How does a small protein grip a site that mixes an exposed strand edge, greasy side chains and charges of both signs? The target here, an acyl-CoA thioesterase from Planctomycetia, poses that problem to a 71-residue minibinder. All structures and binding effects below are model predictions, and experiments might show otherwise.

Target sequence: MKGVKMLTHRVQLRIFDTDMLGHCHHLGPAMWFEEARNEIFEIFDPEMSREGWNLILVRMELDFKERIQFTQREIEVRTWISHLGRSSLHVSHGAYLKDGTCAALGGVAMVYFDFKAQKPMVIPESIREKLLQHLDENCPYRLRSEK

Starting binder: MTLEEKLISILSRFLSKVEEYRKQGLSPEEIAEKLQEDLEGEAEVSLDPDDDNLFTLTVDGVEIDVHLPPQ

The two are predicted to dock like this:
């Protein structure tokens, strides 16, 4: 098994992703990271039904480092699980330019949650085994609350 | 509207307003005060006491830390 700790997603910049001066909207990384988390959500529920997720968002962090210009054409979004607890996980992301420059970092903290009982749940072992494949506690971004 | 859609909408307005206020030359503290007014009823806004470029938004109990590059 190759190093699957890092998930990747490539985003082709479009004129609608930028303002009229060719600068990428600040919101770009937030939306790209949110979309990149779908690969993690699919582990919890392969059919991507809202009934099957059982995840509650607790915290989000965004760290904007560099402006992204349309002329850069492509952004690589890298995704890691930075922390995996009994009922919780942290998912971190970075947006990278073609030359390797990091333009943005961020992440979220989520809890596996029973909405009827209003209680956290223990992440099932079958799901945990899949999540562990992406765990990298040495990834480039850990949430501020972890430090 | 889902919670995530609400968060993205509020974040979009926050980022747009910060850029506007920075162009106007407002101090980080003035920006935080203006943002609190702009987002009253939707989010709580605070500026980090030790970092002029770190804002925390609280929306429906969810904290969002936004760290921006210096102007």
């Amino acid at each position: 098994m190759k190093g699957v700790k890092m998930l990747t997603h490539r985003v082709q910049l479009r004129i609608f992703d930028t303002d009229m001066l060719g600068h990428c909207h600040h919101l770009g990384p937030a939306m790209w990271f949110e979309e990149a988390r779908n690969e993690i959500f699919e582990i919890f529920d392969p059919e991507m039904s809202r009934e099957g997720w059982n995840l509650i968002l607790v915290r989000m962090e965004l760290d904007f480092k560099e402006r992204i210009q349309f002329t850069q054409r492509e952004i690589e979004v890298r995704t890691w699980i930075s922390h995996l607890g009994r009922s919780s996980l942290h998912v971190s992301h970075g947006a990278y330019l073609k030359d390797g420059t990091c333009a943005a970092l961020g992440g979220v903290a989520m809890v596996y949650f029973d909405f009827k009982a209003q209680k956290p749940m223990v992440i099932p072992e079958s799901i945990r085994e899949k999540l562990l494949q992406h765990l990298d506690e040495n990834c480039p971004y850990r949430l501020r609350s972890e430090k | 509207m889902t919670l995530e859609e609400k968060l993205i909408s509020i974040l979009s307005r926050f980022l747009s307003k910060v850029e506007e206020y920075r162009k106007q030359g407002l101090s980080p503290e003035e920006i935080a005060e203006k943002l609190q007014e702009d987002l009253e009823g939707e989010a709580e806004v605070s500026l980090d006491p030790d970092d002029d470029n770190l804002f925390t938004l609280t929306v429906d109990g969810v904290e969002i830390d936004v760290h921006l590059p210096p102007q």

The binder's third strand pairs with the target's strand through backbone hydrogen bonds to Met60, Leu62 and Phe64. Its first helix lies against the target's His26, Leu27 and Glu34. Each variant edits the binder and is compared with the reference, the best design up to that point.

Q: Might the variant with Leu7 to Phe and Leu11 to Met be expected to bind more poorly?

A: Yes, poorer binding is expected, and the reference stands. In the first helix, Phe7 rests on the target's Leu57, which Leu7 only grazed, while Met11 keeps the contact with target Leu62. The binder's Val62, however, shifts from Leu57 to the target's Val58, so the ring may displace a contact more than add one.

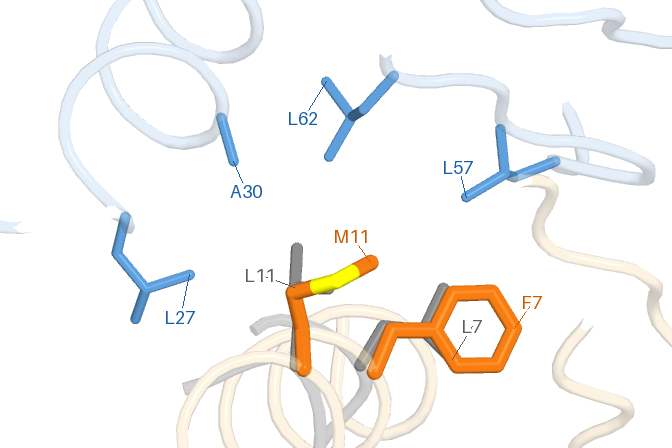
Leu7 to Phe and Leu11 to Met near target Leu27, Leu57 and Leu62, with old side chains gray, new ones orange and target residues blue. Dashes in these pictures mark polar contacts in a single prediction; a bond that most other predictions lack is treated as absent in the text.

Q: Does the variant with Leu15 to Phe and Leu54 to Val outperform the reference at binding?

A: No, it is predicted to underperform and is dropped. Phe15, in the helix, meets the same target residues as leucine: His26, Leu27 and Phe64. The shorter Val54, in the second strand, loses hold of target Arg144. Binder Leu11 also leaves target Leu62, and binder His67 loses its hydrogen bond to target Asp63.

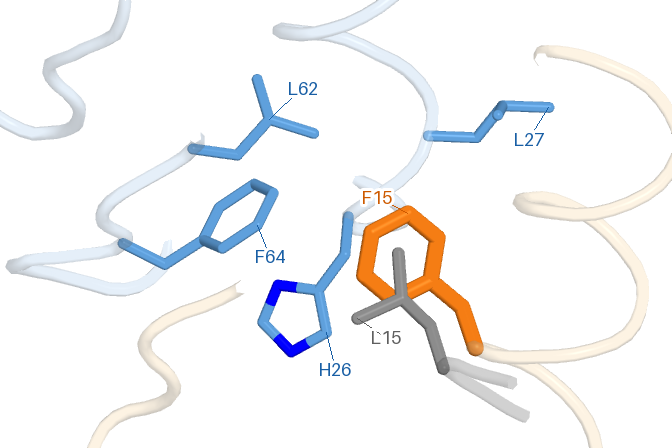
Leu15 to Phe beside target His26, Leu27 and Phe64.

Q: What happens to binding in the variant with Ile64 to Val and His67 to Lys?

A: It likely goes up, and this becomes the reference. Both edits lie in the pairing strand. Val64 still touches target Met60. Lys67 keeps the backbone pairing and lies against target Asp63, though it gives up histidine's hydrogen bond and approaches the like-charged target Arg144. The helix gains contacts with target Met60 and Glu34, so it may seat better, but neither edit can be credited alone.

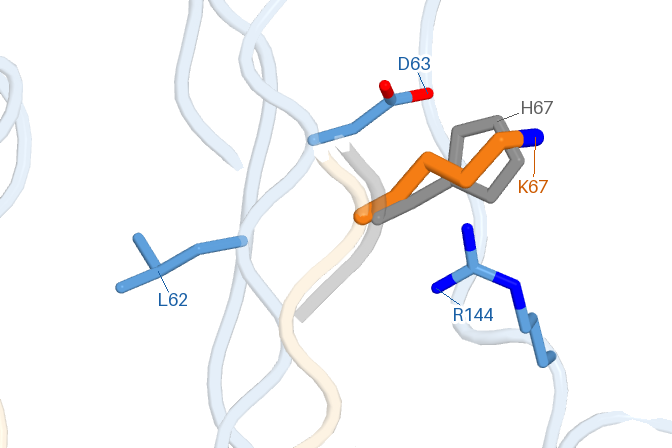
His67 to Lys beside target Leu62, Asp63 and Arg144.

Q: Do Glu4 to Asp and Pro69 to Lys reduce the binder's affinity?

A: No, predicted affinity stays about level, and the reference is kept. Asp4 withdraws from the target, losing a salt bridge to Arg37 but escaping the like charge of Glu34. In the end loop, Lys69 trades proline's contacts with target His26 and Phe64 for a salt bridge to Glu66. Gains and losses may cancel.

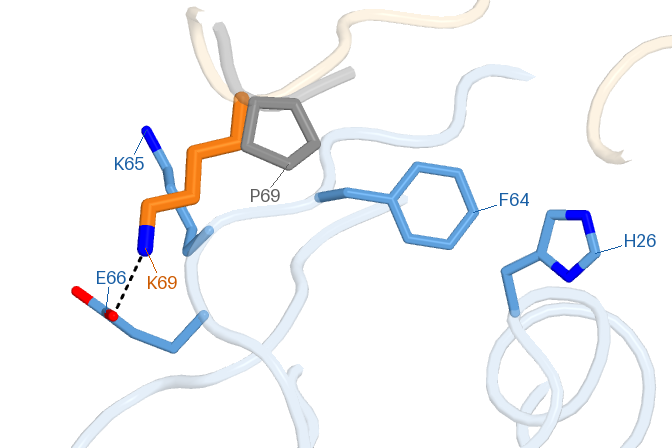
Pro69 to Lys near target His26, Phe64 and Glu66.

Q: Might the Pro69 to Met variant be expected to bind more poorly?

A: No; it should bind better, and it becomes the reference. Proline touched the target's His26 and Phe64, whereas methionine stretches along its Phe64, Lys65, Glu66 and Arg67. A long, flexible, nonpolar side chain plausibly suits both the ring and the carbon stems of those charged residues. Binder Asp65 also gains a salt bridge to target Arg144.

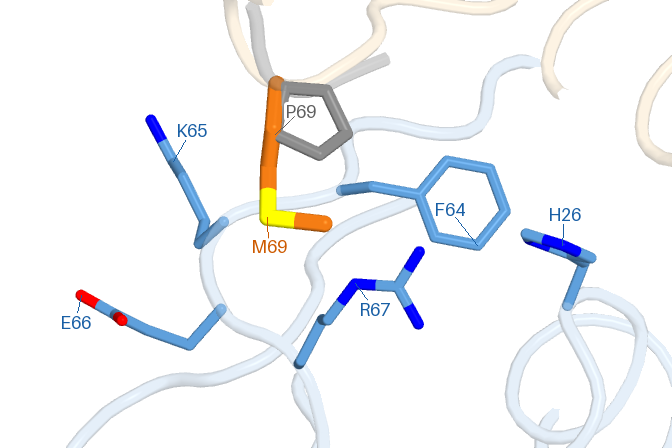
Pro69 to Met beside target Phe64, Lys65, Glu66 and Arg67.

Q: Does the Leu15 to Asp variant outperform the reference?

A: No, it underperforms in the prediction, so leucine stays. Aspartate hydrogen-bonds to the target's His26, including its backbone, but abandons Leu27 and Phe64. Those bonds probably cannot repay the lost nonpolar contact and the cost of drawing a charge out of water.

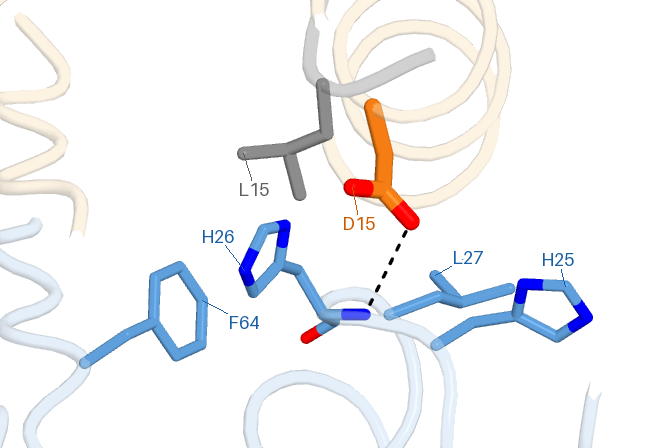
Leu15 to Asp near target His26, Leu27 and Phe64.

Q: What happens to binding with Lys67 to Arg and Leu68 to Lys?

A: It likely goes down, and neither edit is kept. Arg67 forms a salt bridge with target Asp63 but nears target Lys65. In the loop, Lys68 leaves target Phe64 for His26, and the binder's Met69 stops resting on Phe64 and Glu66, despite a new backbone bond. Uncovering the target's aromatic ring may outweigh the added polar bonds.

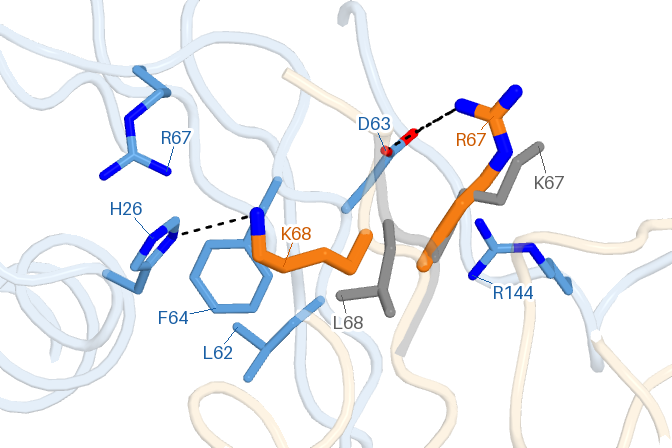
Lys67 to Arg and Leu68 to Lys near target His26, Asp63 and Phe64.

Q: Does Glu19 to Tyr reduce affinity?

A: No, it leaves computed affinity much as it is, so Glu19 stays. Tyrosine settles against target His26, which glutamate only brushes in the reference. This helix position may be too peripheral for the added contact to matter.

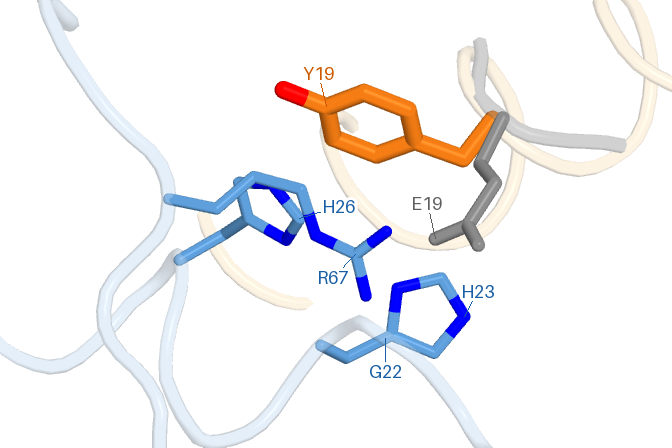
Glu19 to Tyr near target His23, His26 and Arg67.

Q: Might the variant with Val64 to Leu and Val66 to Lys be expected to bind more poorly?

A: Yes, far poorer binding is expected, and it is discarded. The two valines sat against the target's Met60 and Phe64. The variant cannot be placed reliably on the target, so its contacts are unknown. Plausibly, losing two strand-favoring residues and putting a charge beside an aromatic patch disrupts the pairing.

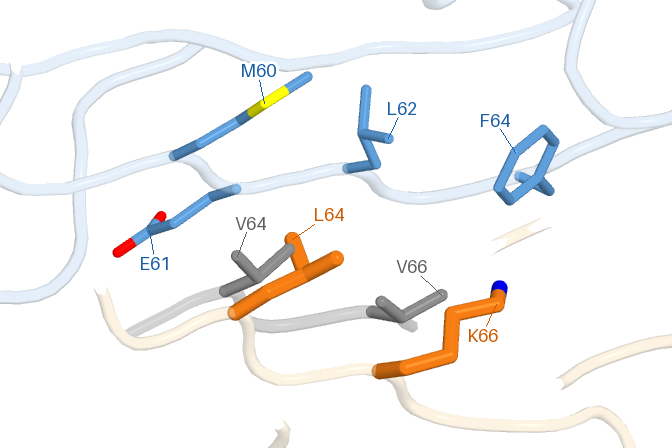
Val64 to Leu and Val66 to Lys, with target Met60, Leu62 and Phe64.

Q: Does the variant with Glu4 to Arg and Leu15 to Phe outperform the reference?

A: Yes, it is predicted to outperform, and it becomes the reference. Glu4 bridged to target Arg37 but sat near the like-charged Glu34; Arg4 makes Glu34 its salt-bridge partner. Phe15 retains target His26, Leu27 and Phe64. The strand gains a backbone bond to target Val58, while binder residues 8, 11 and 12 loosen their contacts. Phe15 also appeared in a losing pair, so the charge reversal is the likelier contributor, though it is not tested alone.

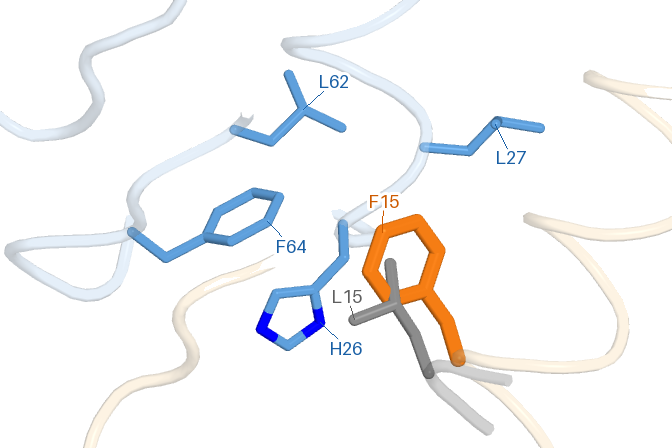
Leu15 to Phe against target His26, Leu27 and Phe64.

Q: What happens to binding with Leu11 to Ala and Lys67 to Thr?

A: It likely falls, and the reference holds. Leu11 now only skims the target, as does alanine, and Thr67 preserves the backbone pairing and the contact with target Asp63. The contacts do not explain the decline. Alanine might leave a gap beneath the helix, or lysine's charge may be missed.

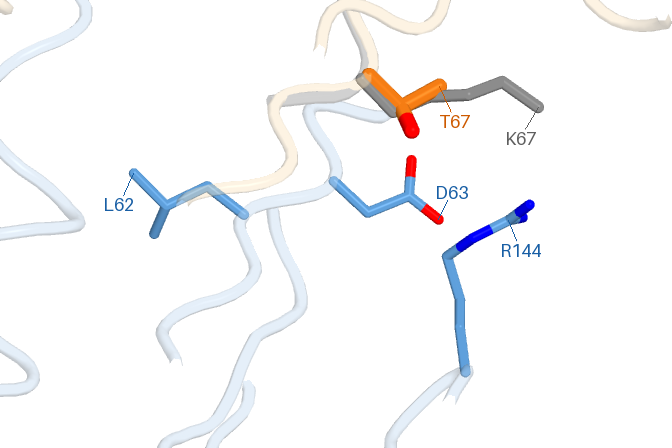
Lys67 to Thr beside target Leu62, Asp63 and Arg144.

Q: Do Leu11 to Asn and Asp65 to Glu reduce affinity?

A: Yes, they reduce predicted affinity sharply and are dropped. Glu65 keeps the strand's backbone bonds and the salt bridge to target Arg59, adds one to Arg144, and remains near the like-charged Glu61. Asn11 hardly reaches the target. These contacts do not account for the loss; asparagine, polar and poor in helices, may unsettle the binder itself.

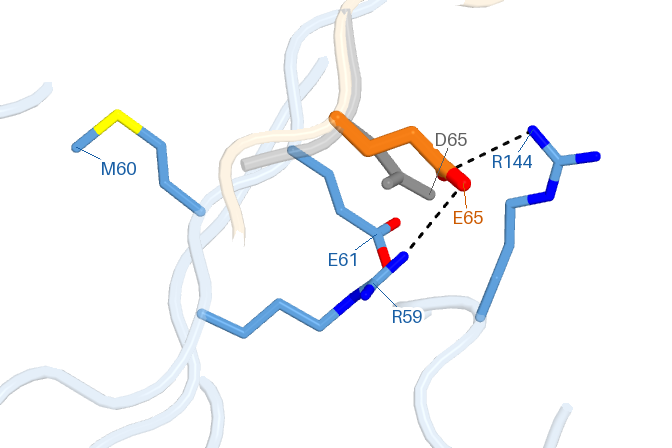
Asp65 to Glu among target Arg59, Glu61 and Arg144.

Q: Might the Ile8 to Phe variant be expected to bind more poorly?

A: No; binding should be similar, and Ile8 stays. Isoleucine only grazes target Leu27, while the ring reaches from the helix to Leu27, Ala30, Met31 and Glu34. The broader contact brings no clear predicted benefit, for reasons the contacts leave open.

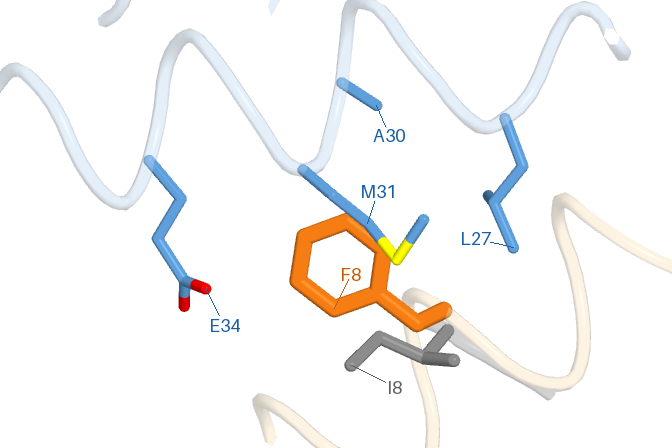
Ile8 to Phe beside target Leu27, Ala30, Met31 and Glu34.

Q: Does the variant with Arg4 to Glu and Met69 to Pro outperform the reference?

A: No, it is predicted to underperform by a wide margin, so both reversals are rejected. Glu4 regains target Arg37 but again faces the negative Glu34. Pro69 touches only target Phe64, giving up Lys65, Glu66 and Arg67. The backbone bond to target Val58 also goes. Both edits probably contribute.

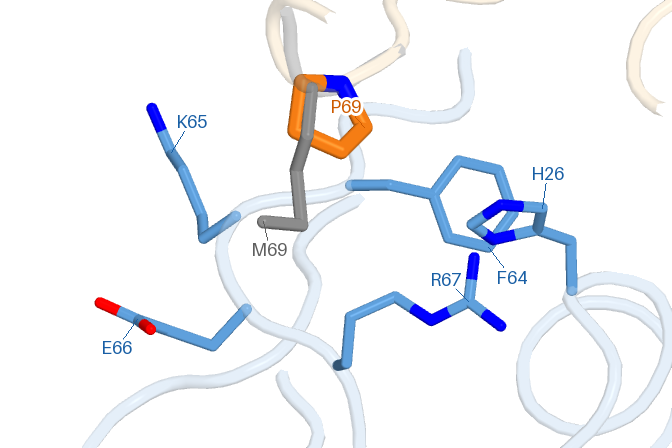
Met69 to Pro near target Phe64, Lys65, Glu66 and Arg67.

Q: What happens to binding with Phe15 to Met and Leu54 to Val?

A: It likely goes down, leaving the reference in place. Met15 keeps target His26 and Phe64 but loses Leu27, and Val54 scarcely reaches target Arg144. Both variants containing Val54 fare worse, suggesting that it is too short, although each carries a second edit.

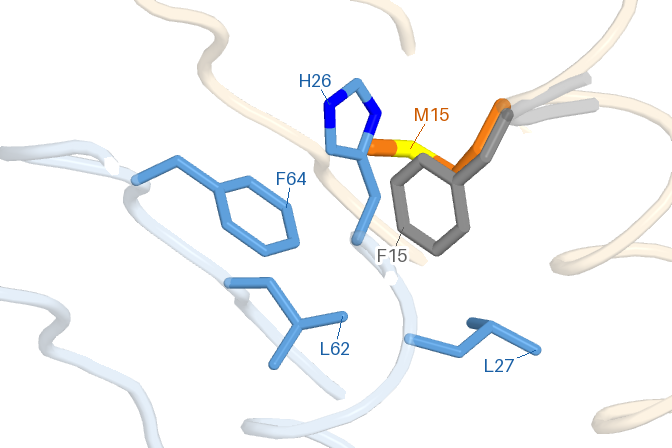
Phe15 to Met near target His26, Leu27 and Phe64.

Q: Do Ser12 to Gly and Lys67 to Gln reduce affinity?

A: Yes, they reduce modelled affinity and are not kept. Glycine, like serine, only brushes target Leu27. Gln67 retains the strand pairing and adds a hydrogen bond to target Arg144. No lost contact explains the result, but glycine may weaken the helix, and glutamine offers target Asp63 no opposite charge.

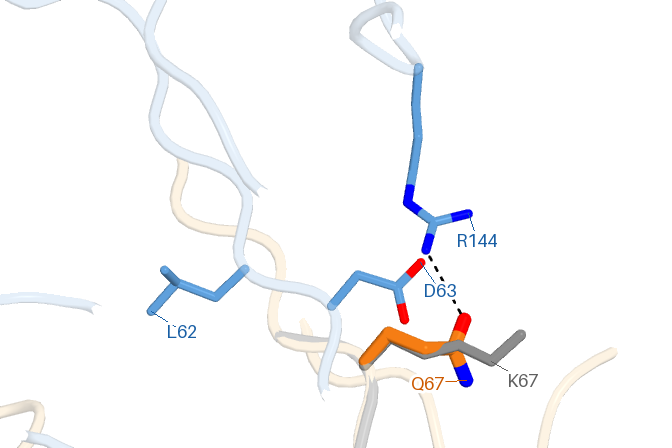
Lys67 to Gln beside target Asp63 and Arg144.

Q: Might the Leu54 to Met variant be expected to bind more poorly?

A: No; it should bind about as well, and Leu54 stays. Methionine lies against target Arg144 as leucine does, and binder Asp48 gains a salt bridge to that arginine. Either side chain seems long enough for this spot.

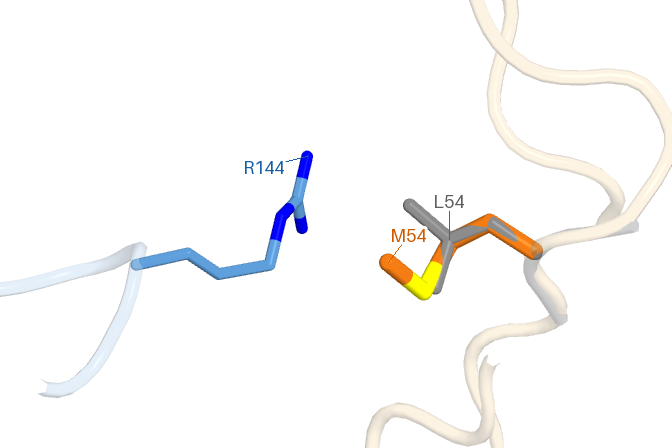
Leu54 to Met beside target Arg144.

Q: Does the variant with Arg4 to Glu and Lys67 to Val outperform the reference?

A: No, its predicted binding is far weaker, and it is dropped. Val67 preserves the pairing and touches target Asp63, but Glu4 returns a negative charge to the vicinity of target Glu34. Binder contacts with target Leu57, Val58 and Arg144 disappear. Both variants restoring Glu4 fall steeply, which implicates that repulsion without isolating it.

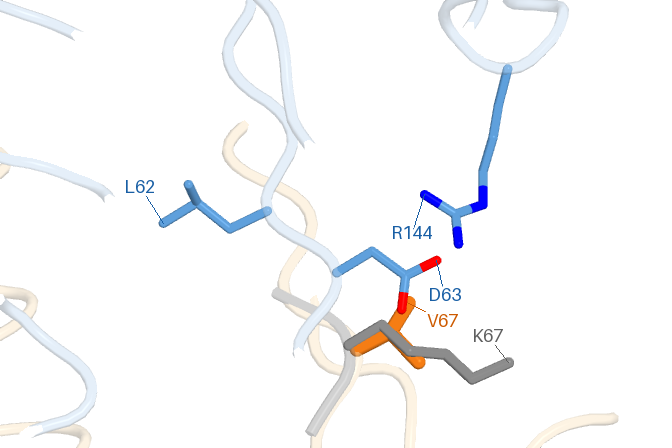
Lys67 to Val beside target Leu62, Asp63 and Arg144.

The best design overall carries Glu4 to Arg, Leu15 to Phe, Ile64 to Val, His67 to Lys and Pro69 to Met. It is predicted to bind far better than the start, with a confidently modelled interface.

Final binder: MTLREKLISILSRFFSKVEEYRKQGLSPEEIAEKLQEDLEGEAEVSLDPDDDNLFTLTVDGVEVDVKLMPQ

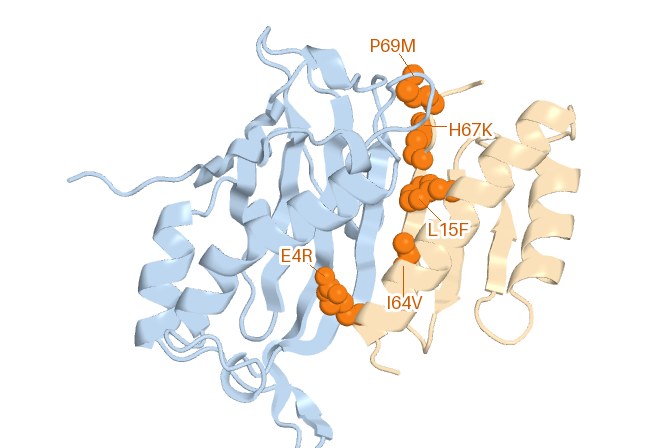
The final complex, with the target pale blue, the binder pale orange and side chains that differ from the start as orange spheres.

What does this target want from a binder? The predictions favor a strand, binder residues 63 to 67, paired with the target's backbone from Val58 to Phe64. Its valines at 62, 64 and 66 cover target Leu57, Met60 and Phe64, while Glu63 and Asp65 meet target Arg59. Lysine is favored at 67, beside target Asp63, though its replacements are all tested in pairs.

Around that strand, the predictions favor nonpolar bulk at binder positions 15 and 68 against target Phe64, methionine at 69 along the adjoining target loop, leucine or methionine at 54 against target Arg144, and arginine at 4 facing target Glu34. Aromatic rings at 8 and 19 add little.

They argue against aspartate at 15 and, less certainly because the edits are paired, glutamate at 4, lysine at 66 or 68, valine at 54, and replacing Leu11 or putting glycine at 12. An extra hydrogen bond or salt bridge is no reason to expect tighter binding when it comes at the expense of nonpolar contact.